# Reading a minibinder interface through its substitutions

The target is a bacterial protein annotated as pancreas/duodenum homeobox protein 1: MTSTNDPLASLFSSQTCATLLPPSRADELFEAMFGDAEDGAYDLAIEYIDTHGSTLRFDILLTERPGHCLACNLTYGLPQVFSRHPVLDIAGLVDKIDAILGQRGTVGGWLLGSTSQRSRSLHVIPLTIDYQPTAAL

The starting design is a 75-residue minibinder: GNSSRSEIELLRRILEKTRKDMRALMRAIREAAGSDDPEKRKFLQEAFEAFQMLIVDLLELLREEERRERRRRRQ

Computed backbone of the complex, before any changes:
């Protein structure tokens, strides 16, 4: 789904998503976790998927770095880790999403779902956010 | 006061030791990646998750102690 069917798709462009989860955040995460960013096996990005009912859906993308093994990092446990990680600060990321939405609506709770392996080199952690659109003004 | 700085230093030392152990665990996971032993892989996965959660706990504690130190310095 790449067009105007979802009014929020143009709002959460790839450029906007890069401000929400910048490429540099992965090195910050690995420095915090391992003491050395060179030990990190993946890059991080976030992508807007759609709005489904009263839920905003984003994907957090883990892309394997050259010379590393994404599967060896055992990403199944990462949703629990990421949910509390002070460097990722998912709550702060959701606050930025709320700010971008502005008068369009308000966000509520959020949740990271189970890791899905789309390929050997690409794992995905879904982010769902409760969303209440503002009635038409 | 003084105990806040001492606690920050202790937490940093624990964090560094935990990072070392986690890096060793990552090597063991990498060596086991070709293993045909699902019980070993499951155990290593659970250990890796536990270590990551411990690191997160330590980072949260450090952040809280550093925040207390900043408040004290501004008073």
């Amino acid at each position: 789904m790449t067009s105007t069917n979802d009014p929020l798709a143009s709002l959460f462009s790839s450029q906007t998503c890069a401000t929400l989860l910048p490429p540099s955040r992965a090195d910050e995460l690995f420095e915090a976790m391992f003491g050395d960013a060179e030990d990190g096996a993946y890059d991080l990005a976030i992508e807007y998927i759609d709005t489904h009912g009263s839920t905003l859906r984003f994907d957090i993308l883990l892309t394997e770095r050259p010379g590393h093994c994404l599967a060896c990092n055992l990403t199944y446990g990462l949703p629990q880790v990421f949910s509390r990680h002070p460097v990722l600060d998912i709550a702060g990321l959701v606050d930025k999403i709320d700010a971008i939405l502005g008068q369009r609506g308000t966000v509520g709770g959020w949740l990271l779902g189970s890791t899905s392996q789309r390929s050997r080199s690409l794992h995905v952690i879904p982010l769902t956010i409760d969303y209440q659109p503002t009635a038409a003004l | 006061g003084n105990s806040s700085r001492s606690e920050i230093e202790l937490l940093r030392r624990i964090l560094e030791k935990t990072r070392k152990d986690m890096r060793a665990l990552m090597r063991a996971i990498r060596e086991a990646a070709g293993s045909d032993d699902p019980e070993k892989r499951k155990f290593l996965q659970e250990a890796f998750e536990a270590f990551q959660m411990l690191i997160v706990d330590l980072l949260e504690l450090l952040r809280e102690e550093e925040r207390r130190e900043r408040r004290r310095r501004r008073q």

The binder meets the target with two helices. Helix 1 lies against target A32, F34 and G35 and reaches the C72–L74 region. Helix 2 runs from target N73 and L74 past V81 to R84 and P86, also covering M33.

Every structure and every verdict on binding here comes from computation, not experiment. Each mutant carries substitutions in the binder and is compared with the template, the best design up to that point.

## R23L/M26W

On helix 1, R23 hydrogen-bonds to the backbone of target F34, and M26 packs against that residue. True or false: R23L/M26W would boost predicted affinity?

False; it goes down. L23 rests against target F34 and D39, while W26 only grazes C72 and N73. Leucine's side chain cannot donate a hydrogen bond and tryptophan may fit poorly, so either could be responsible.

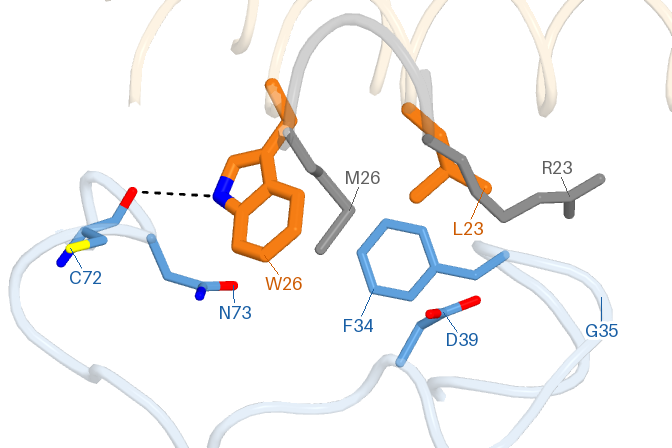
M26W and R23L near target F34, D39, C72 and N73, with old side chains gray, new ones orange and target residues blue. Dashes in these pictures mark polar contacts in a single prediction; some don't hold up in repeat predictions, and the text doesn't count them.

## L44A/L59A

On helix 2, L44 brushes target L74, and L59 sits against A32 and P86. Does L44A/L59A retain less predicted affinity than the template?

Yes, it retains less. No reliable pose emerges, so the new contacts are unknown. Shortening L59 plausibly removes useful nonpolar contact.

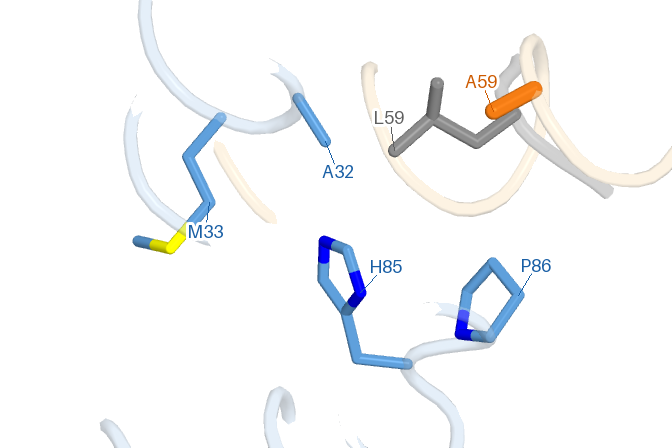
L59A near target A32, M33, H85 and P86.

## R19F/Q45F

Binder R19 hydrogen-bonds to the backbone of target A32 and lies along F34 and G35; binder Q45 touches L74. Is R19F/Q45F likely to harm binding?

Yes, the predicted harm is large, and the complex cannot be modelled with confidence. Phenylalanine cannot replace arginine's hydrogen bond, which is one possible cause.

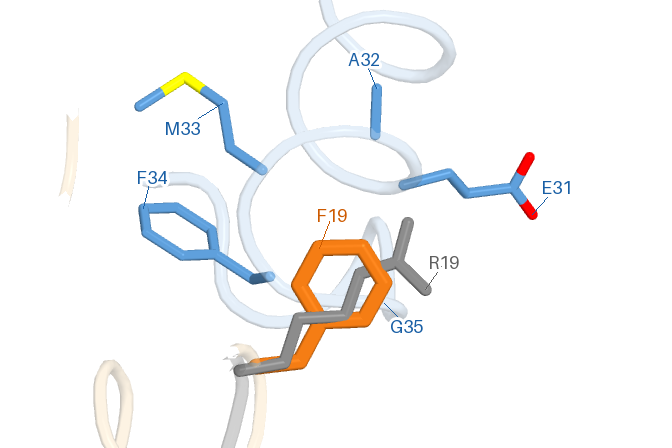
R19F beside target E31 to G35.

## R23K/A33Y

Binder R23 bonds to the target's F34 backbone, while binder A33 hardly reaches C72. Does R23K/A33Y compromise predicted binding?

No, it is an improvement, and this mutant becomes the template. K23 keeps the backbone bond, leans on target F34 and adds a salt bridge to D39. Y33 extends to target A71 and C72. Charge pairing and added surface contact could each contribute.

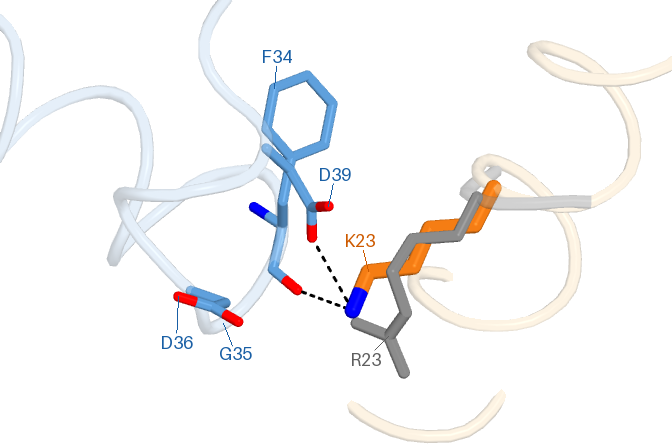
R23K with target F34, G35, D36 and D39.

## R19V/Q45W

In this template, R19 bonds to the backbone of target E31 and A32, and Q45 still meets L74. True or false: R19V/Q45W would raise predicted affinity?

False; it falls steeply. V19 touches target M33 and F34 without hydrogen bonding, and W45 stays on L74. Binder K23 also loses its backbone bond, suggesting that helix 1 is less well secured.

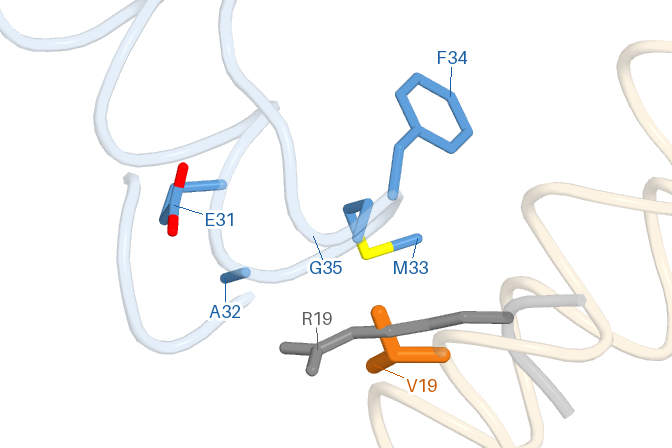
R19V beside target E31 to G35.

## Q45N/L59F

Binder Q45 contacts target L74, and binder L59 contacts A32 and P86. Does Q45N/L59F retain less modelled affinity?

Yes, much less. N45 touches target N73 and L74, F59 keeps the leucine's partners, and binder R63 leaves P86. The ring may crowd this end of the interface, though these modest contact changes hardly explain so large a drop.

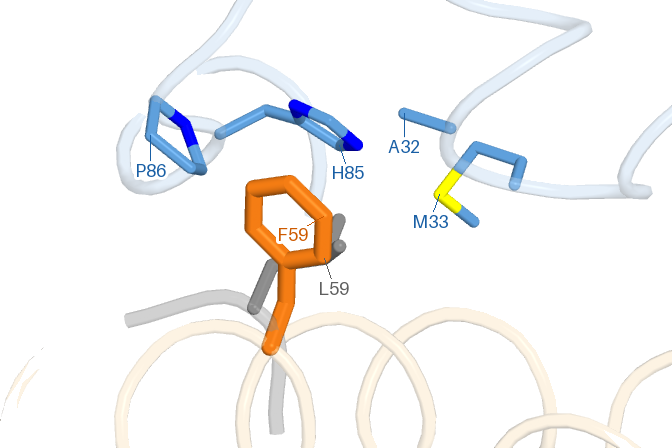
L59F near target A32, M33, H85 and P86.

## K23M/I29W

Binder K23 engages the target's F34 backbone and D39 charge, while binder I29 rests on L74. Is K23M/I29W likely to hurt binding?

Yes, it is predicted to hurt. W29 gains a hydrogen bond to the target's C72 backbone, but M23 merely lies against F34 and D39. As with leucine, a nonpolar residue at 23 gives up polar bonding, which probably outweighs the gain.

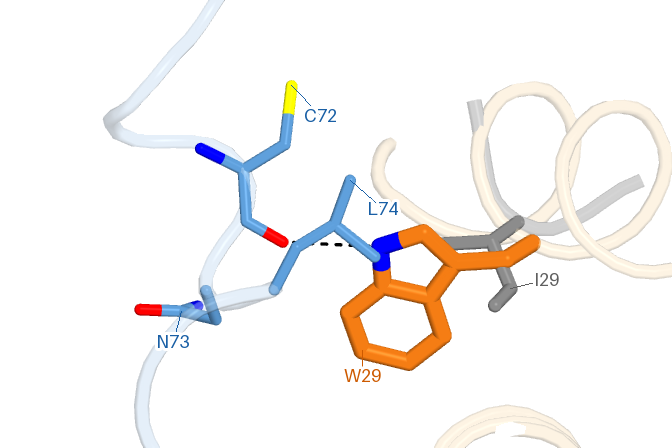
I29W with target C72, N73 and L74.

## L44A/E60R

Binder L44 skims target L74, and binder E60 forms a salt bridge with R84. Does L44A/E60R compromise computed binding?

No, it roughly matches the template, which stays. A44 remains marginal. R60 puts a like charge near target R84, but bonds to its backbone and touches P86, perhaps compensating. Since L44A is tolerated here, L59A becomes the likelier cause of the earlier L44A/L59A loss.

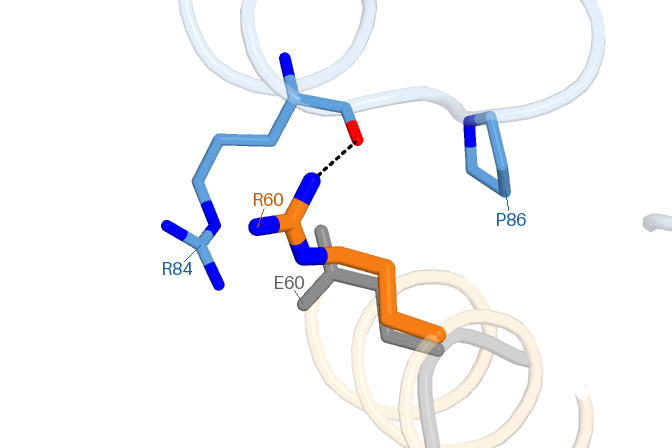
E60R with target R84 and P86.

## E49N/E60Q

On helix 2, E49 lies against target G77, and E60 pairs with R84. True or false: E49N/E60Q would boost predicted affinity?

True, it goes up, and both substitutions join the template. N49 keeps the contact with target G77 and hydrogen-bonds to Q80. Q60 bonds to the target's R84 backbone and touches P86, as arginine did, but without the like charge. Neutral amides seem to suit these spots, though their shares cannot be separated.

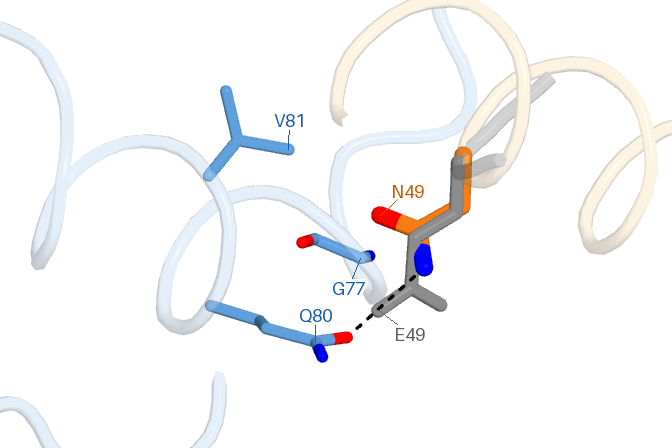
E49N with target G77, Q80 and V81.

## R19S/Q45V

Binder R19 bonds to the target's A32 backbone, and binder Q45 now touches L74 and Y76. Does R19S/Q45V retain less predicted affinity?

Yes, far less. V45 keeps those partners, while S19 only contacts target F34, and binder K23 again loses its backbone bond. Serine is probably too short to replace arginine. However, every change at 19 so far has come with one at 45, so the blame is uncertain.

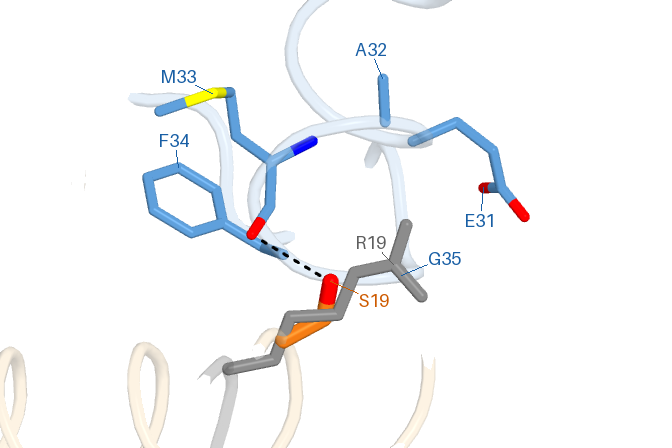
R19S beside target E31 to G35.

## L59F/R63L

Toward the end of helix 2, L59 meets target A32 and R63 meets P86. Is L59F/R63L likely to harm binding?

Yes, severely, according to the prediction. F59 spreads over target A32, P86 and V87, and L63 stays on P86, but binder V56 loses contact with M33. Both F59 mutants fare badly, suggesting that extra bulk here disturbs the neighboring packing.

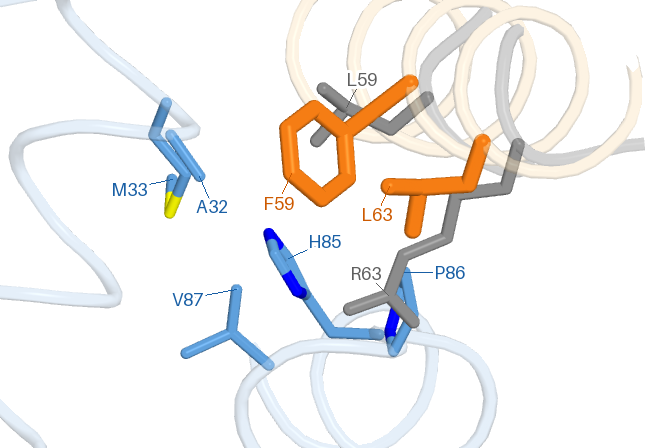
L59F and R63L with target A32, M33, H85, P86 and V87.

## M26Q/M53N

Binder M26 lies on target F34, and binder M53 spans Q80, V81 and R84. Does M26Q/M53N compromise predicted binding?

No, it improves it, giving a new template. Q26 keeps the contact with target F34 while hydrogen-bonding to N73 and the D39 backbone. N53 bonds to target R84, and binder R30 gains a bond to the G67 backbone. Some packing on target L74 disappears, but the amides apparently satisfy polar groups that methionine could not.

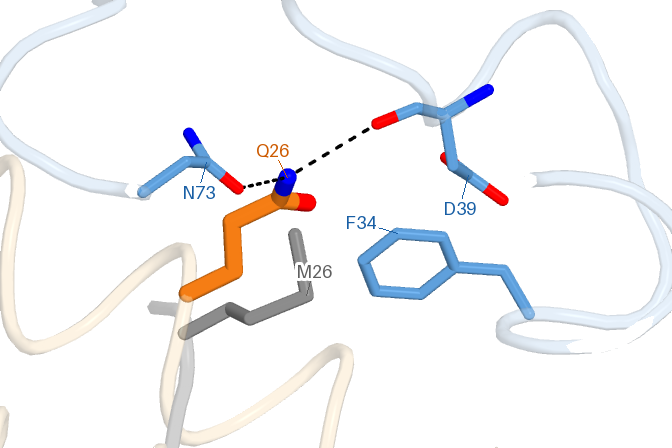
M26Q with target F34, D39 and N73.

## R19Q/F48K

Binder R19 bonds to the backbone of target E31 and A32, while binder F48 contacts F34 and N73. True or false: R19Q/F48K would increase predicted affinity?

False; it stays about level, and the template is kept. Q19 preserves the backbone bonds, suggesting that a long donor matters more here than charge. K48 bonds to target N73, while binder Q26 trades its bonds to N73 and D39 for one to C72. These exchanges may cancel out.

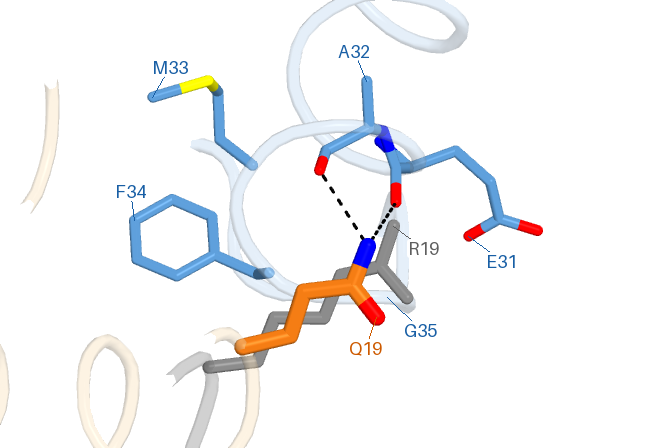
R19Q beside target E31 to G35.

## Y33R/N49D

Binder Y33 covers target A71 and C72. Binder N49 now hydrogen-bonds to T75 and touches G77. Does Y33R/N49D retain less computed affinity?

Yes, it retains less. R33 contacts target C69 and C72 but approaches the positively charged R120. D49, lacking asparagine's donor group, loses target T75 and scarcely reaches G77. Either change could account for the decline.

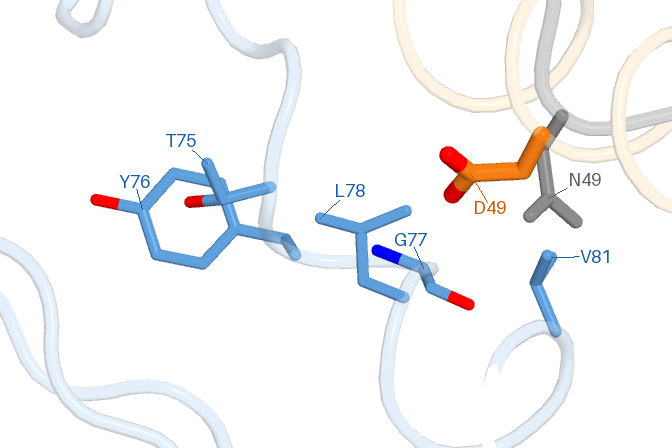
N49D with target T75, G77 and V81.

## F48Y/D57Q

On helix 2, F48 sits against target F34 and N73, and D57 forms a salt bridge with R84. Is F48Y/D57Q likely to be harmful?

Yes, a large loss is predicted. Y48 shifts to target L74, Q57 only brushes R84, and binder Q26 and R30 lose their backbone bonds. With position 60 already neutral, removing the remaining acid beside target R84 may be costly, although tyrosine's shift could matter too.

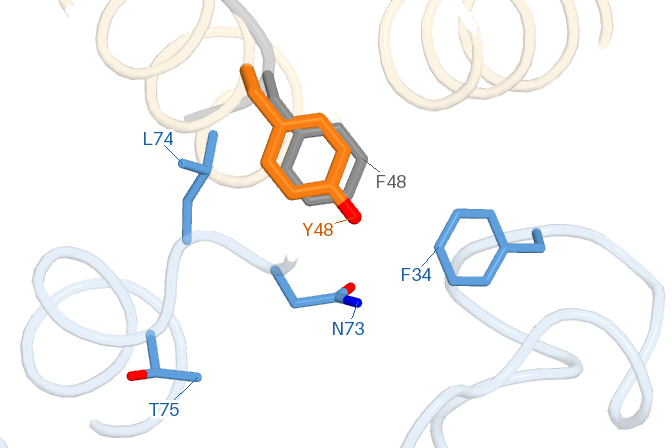
F48Y with target F34, N73, L74 and T75.

## Y33L/N53Q

Binder Y33 rests on target A71 and C72, and binder N53 bonds to R84. Does Y33L/N53Q compromise modelled binding?

Yes, badly. L33 retains only target C72. Q53 still bonds to target R84 and adds contact with Q80 and V81, but binder Q26 loses its bonds to D39 and N73. These seemingly mild changes may alter how the helices settle, with effects beyond the substituted positions.

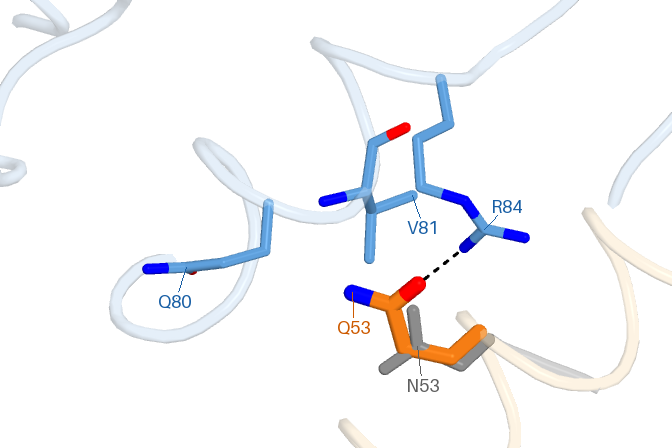
N53Q with target Q80, V81 and R84.

## R30N/N49S

Binder R30 bonds to the target's G67 backbone and touches C72, while binder N49 bonds to T75. True or false: R30N/N49S would boost predicted affinity?

False; it drops sharply. N30 keeps only target C72, S49 just skims G77 and V81, and binder Q26 again loses its hydrogen bonds. Both replacements are polar but probably too short to reach the former partners.

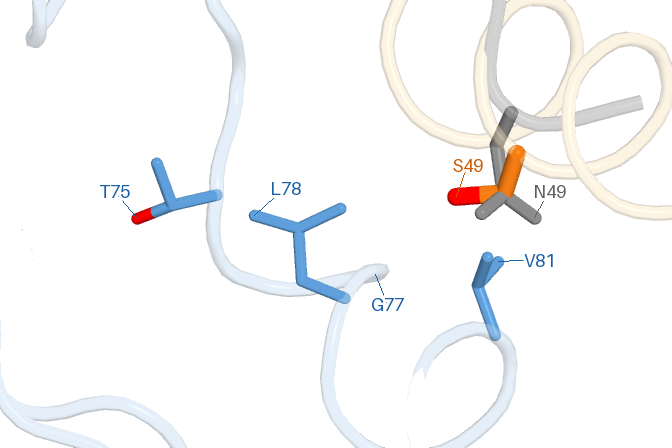
N49S with target T75, G77, L78 and V81.

## What this target wants

The best design carries R23K/M26Q/A33Y/E49N/M53N/E60Q. It has a confidently modelled interface and is predicted to bind far better than the starting design.

Its sequence is: GNSSRSEIELLRRILEKTRKDMKALQRAIREAYGSDDPEKRKFLQEAFNAFQNLIVDLLQLLREEERRERRRRRQ

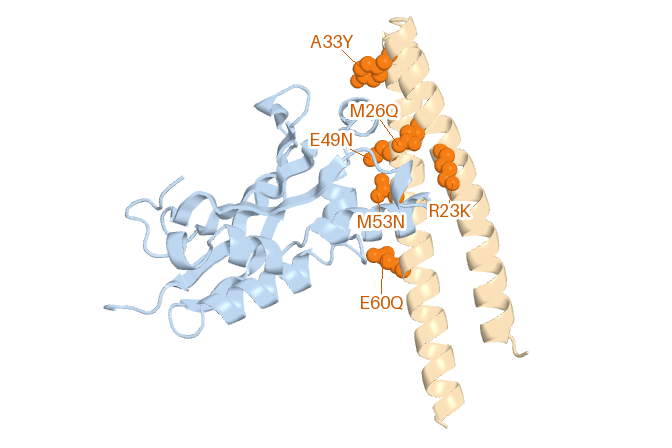
The final complex, with the target pale blue, the binder pale orange and side chains that differ from the start as orange spheres.

Because the substitutions came in pairs, preferences at single positions remain inferences. On helix 1, the predictions favor long hydrogen-bond donors: arginine or glutamine at 19 for the target's E31–A32 backbone, lysine at 23 for F34 and D39, glutamine at 26 for D39 and N73, and arginine at 30 for G67. Tyrosine at 33 covers target A71 and C72.

On helix 2, they favor asparagine at 49 beside target T75, and N53, D57 and Q60 around target R84. Leucine suits position 59, against target A32 and P86. Binder M22, I55 and V56 cover target M33, though they were never varied. Position 48 appears to accept phenylalanine or lysine, and glutamine is the safest choice at 45, since every mutant replacing it fares much worse.

The predictions argue against nonpolar residues at 19 and 23, shorter side chains at 19, 30 and 49, a ring or alanine at 59, and removing the acid at 57. Above all, they favor side chains that reach the target's polar groups while leaving neighboring hydrogen bonds intact.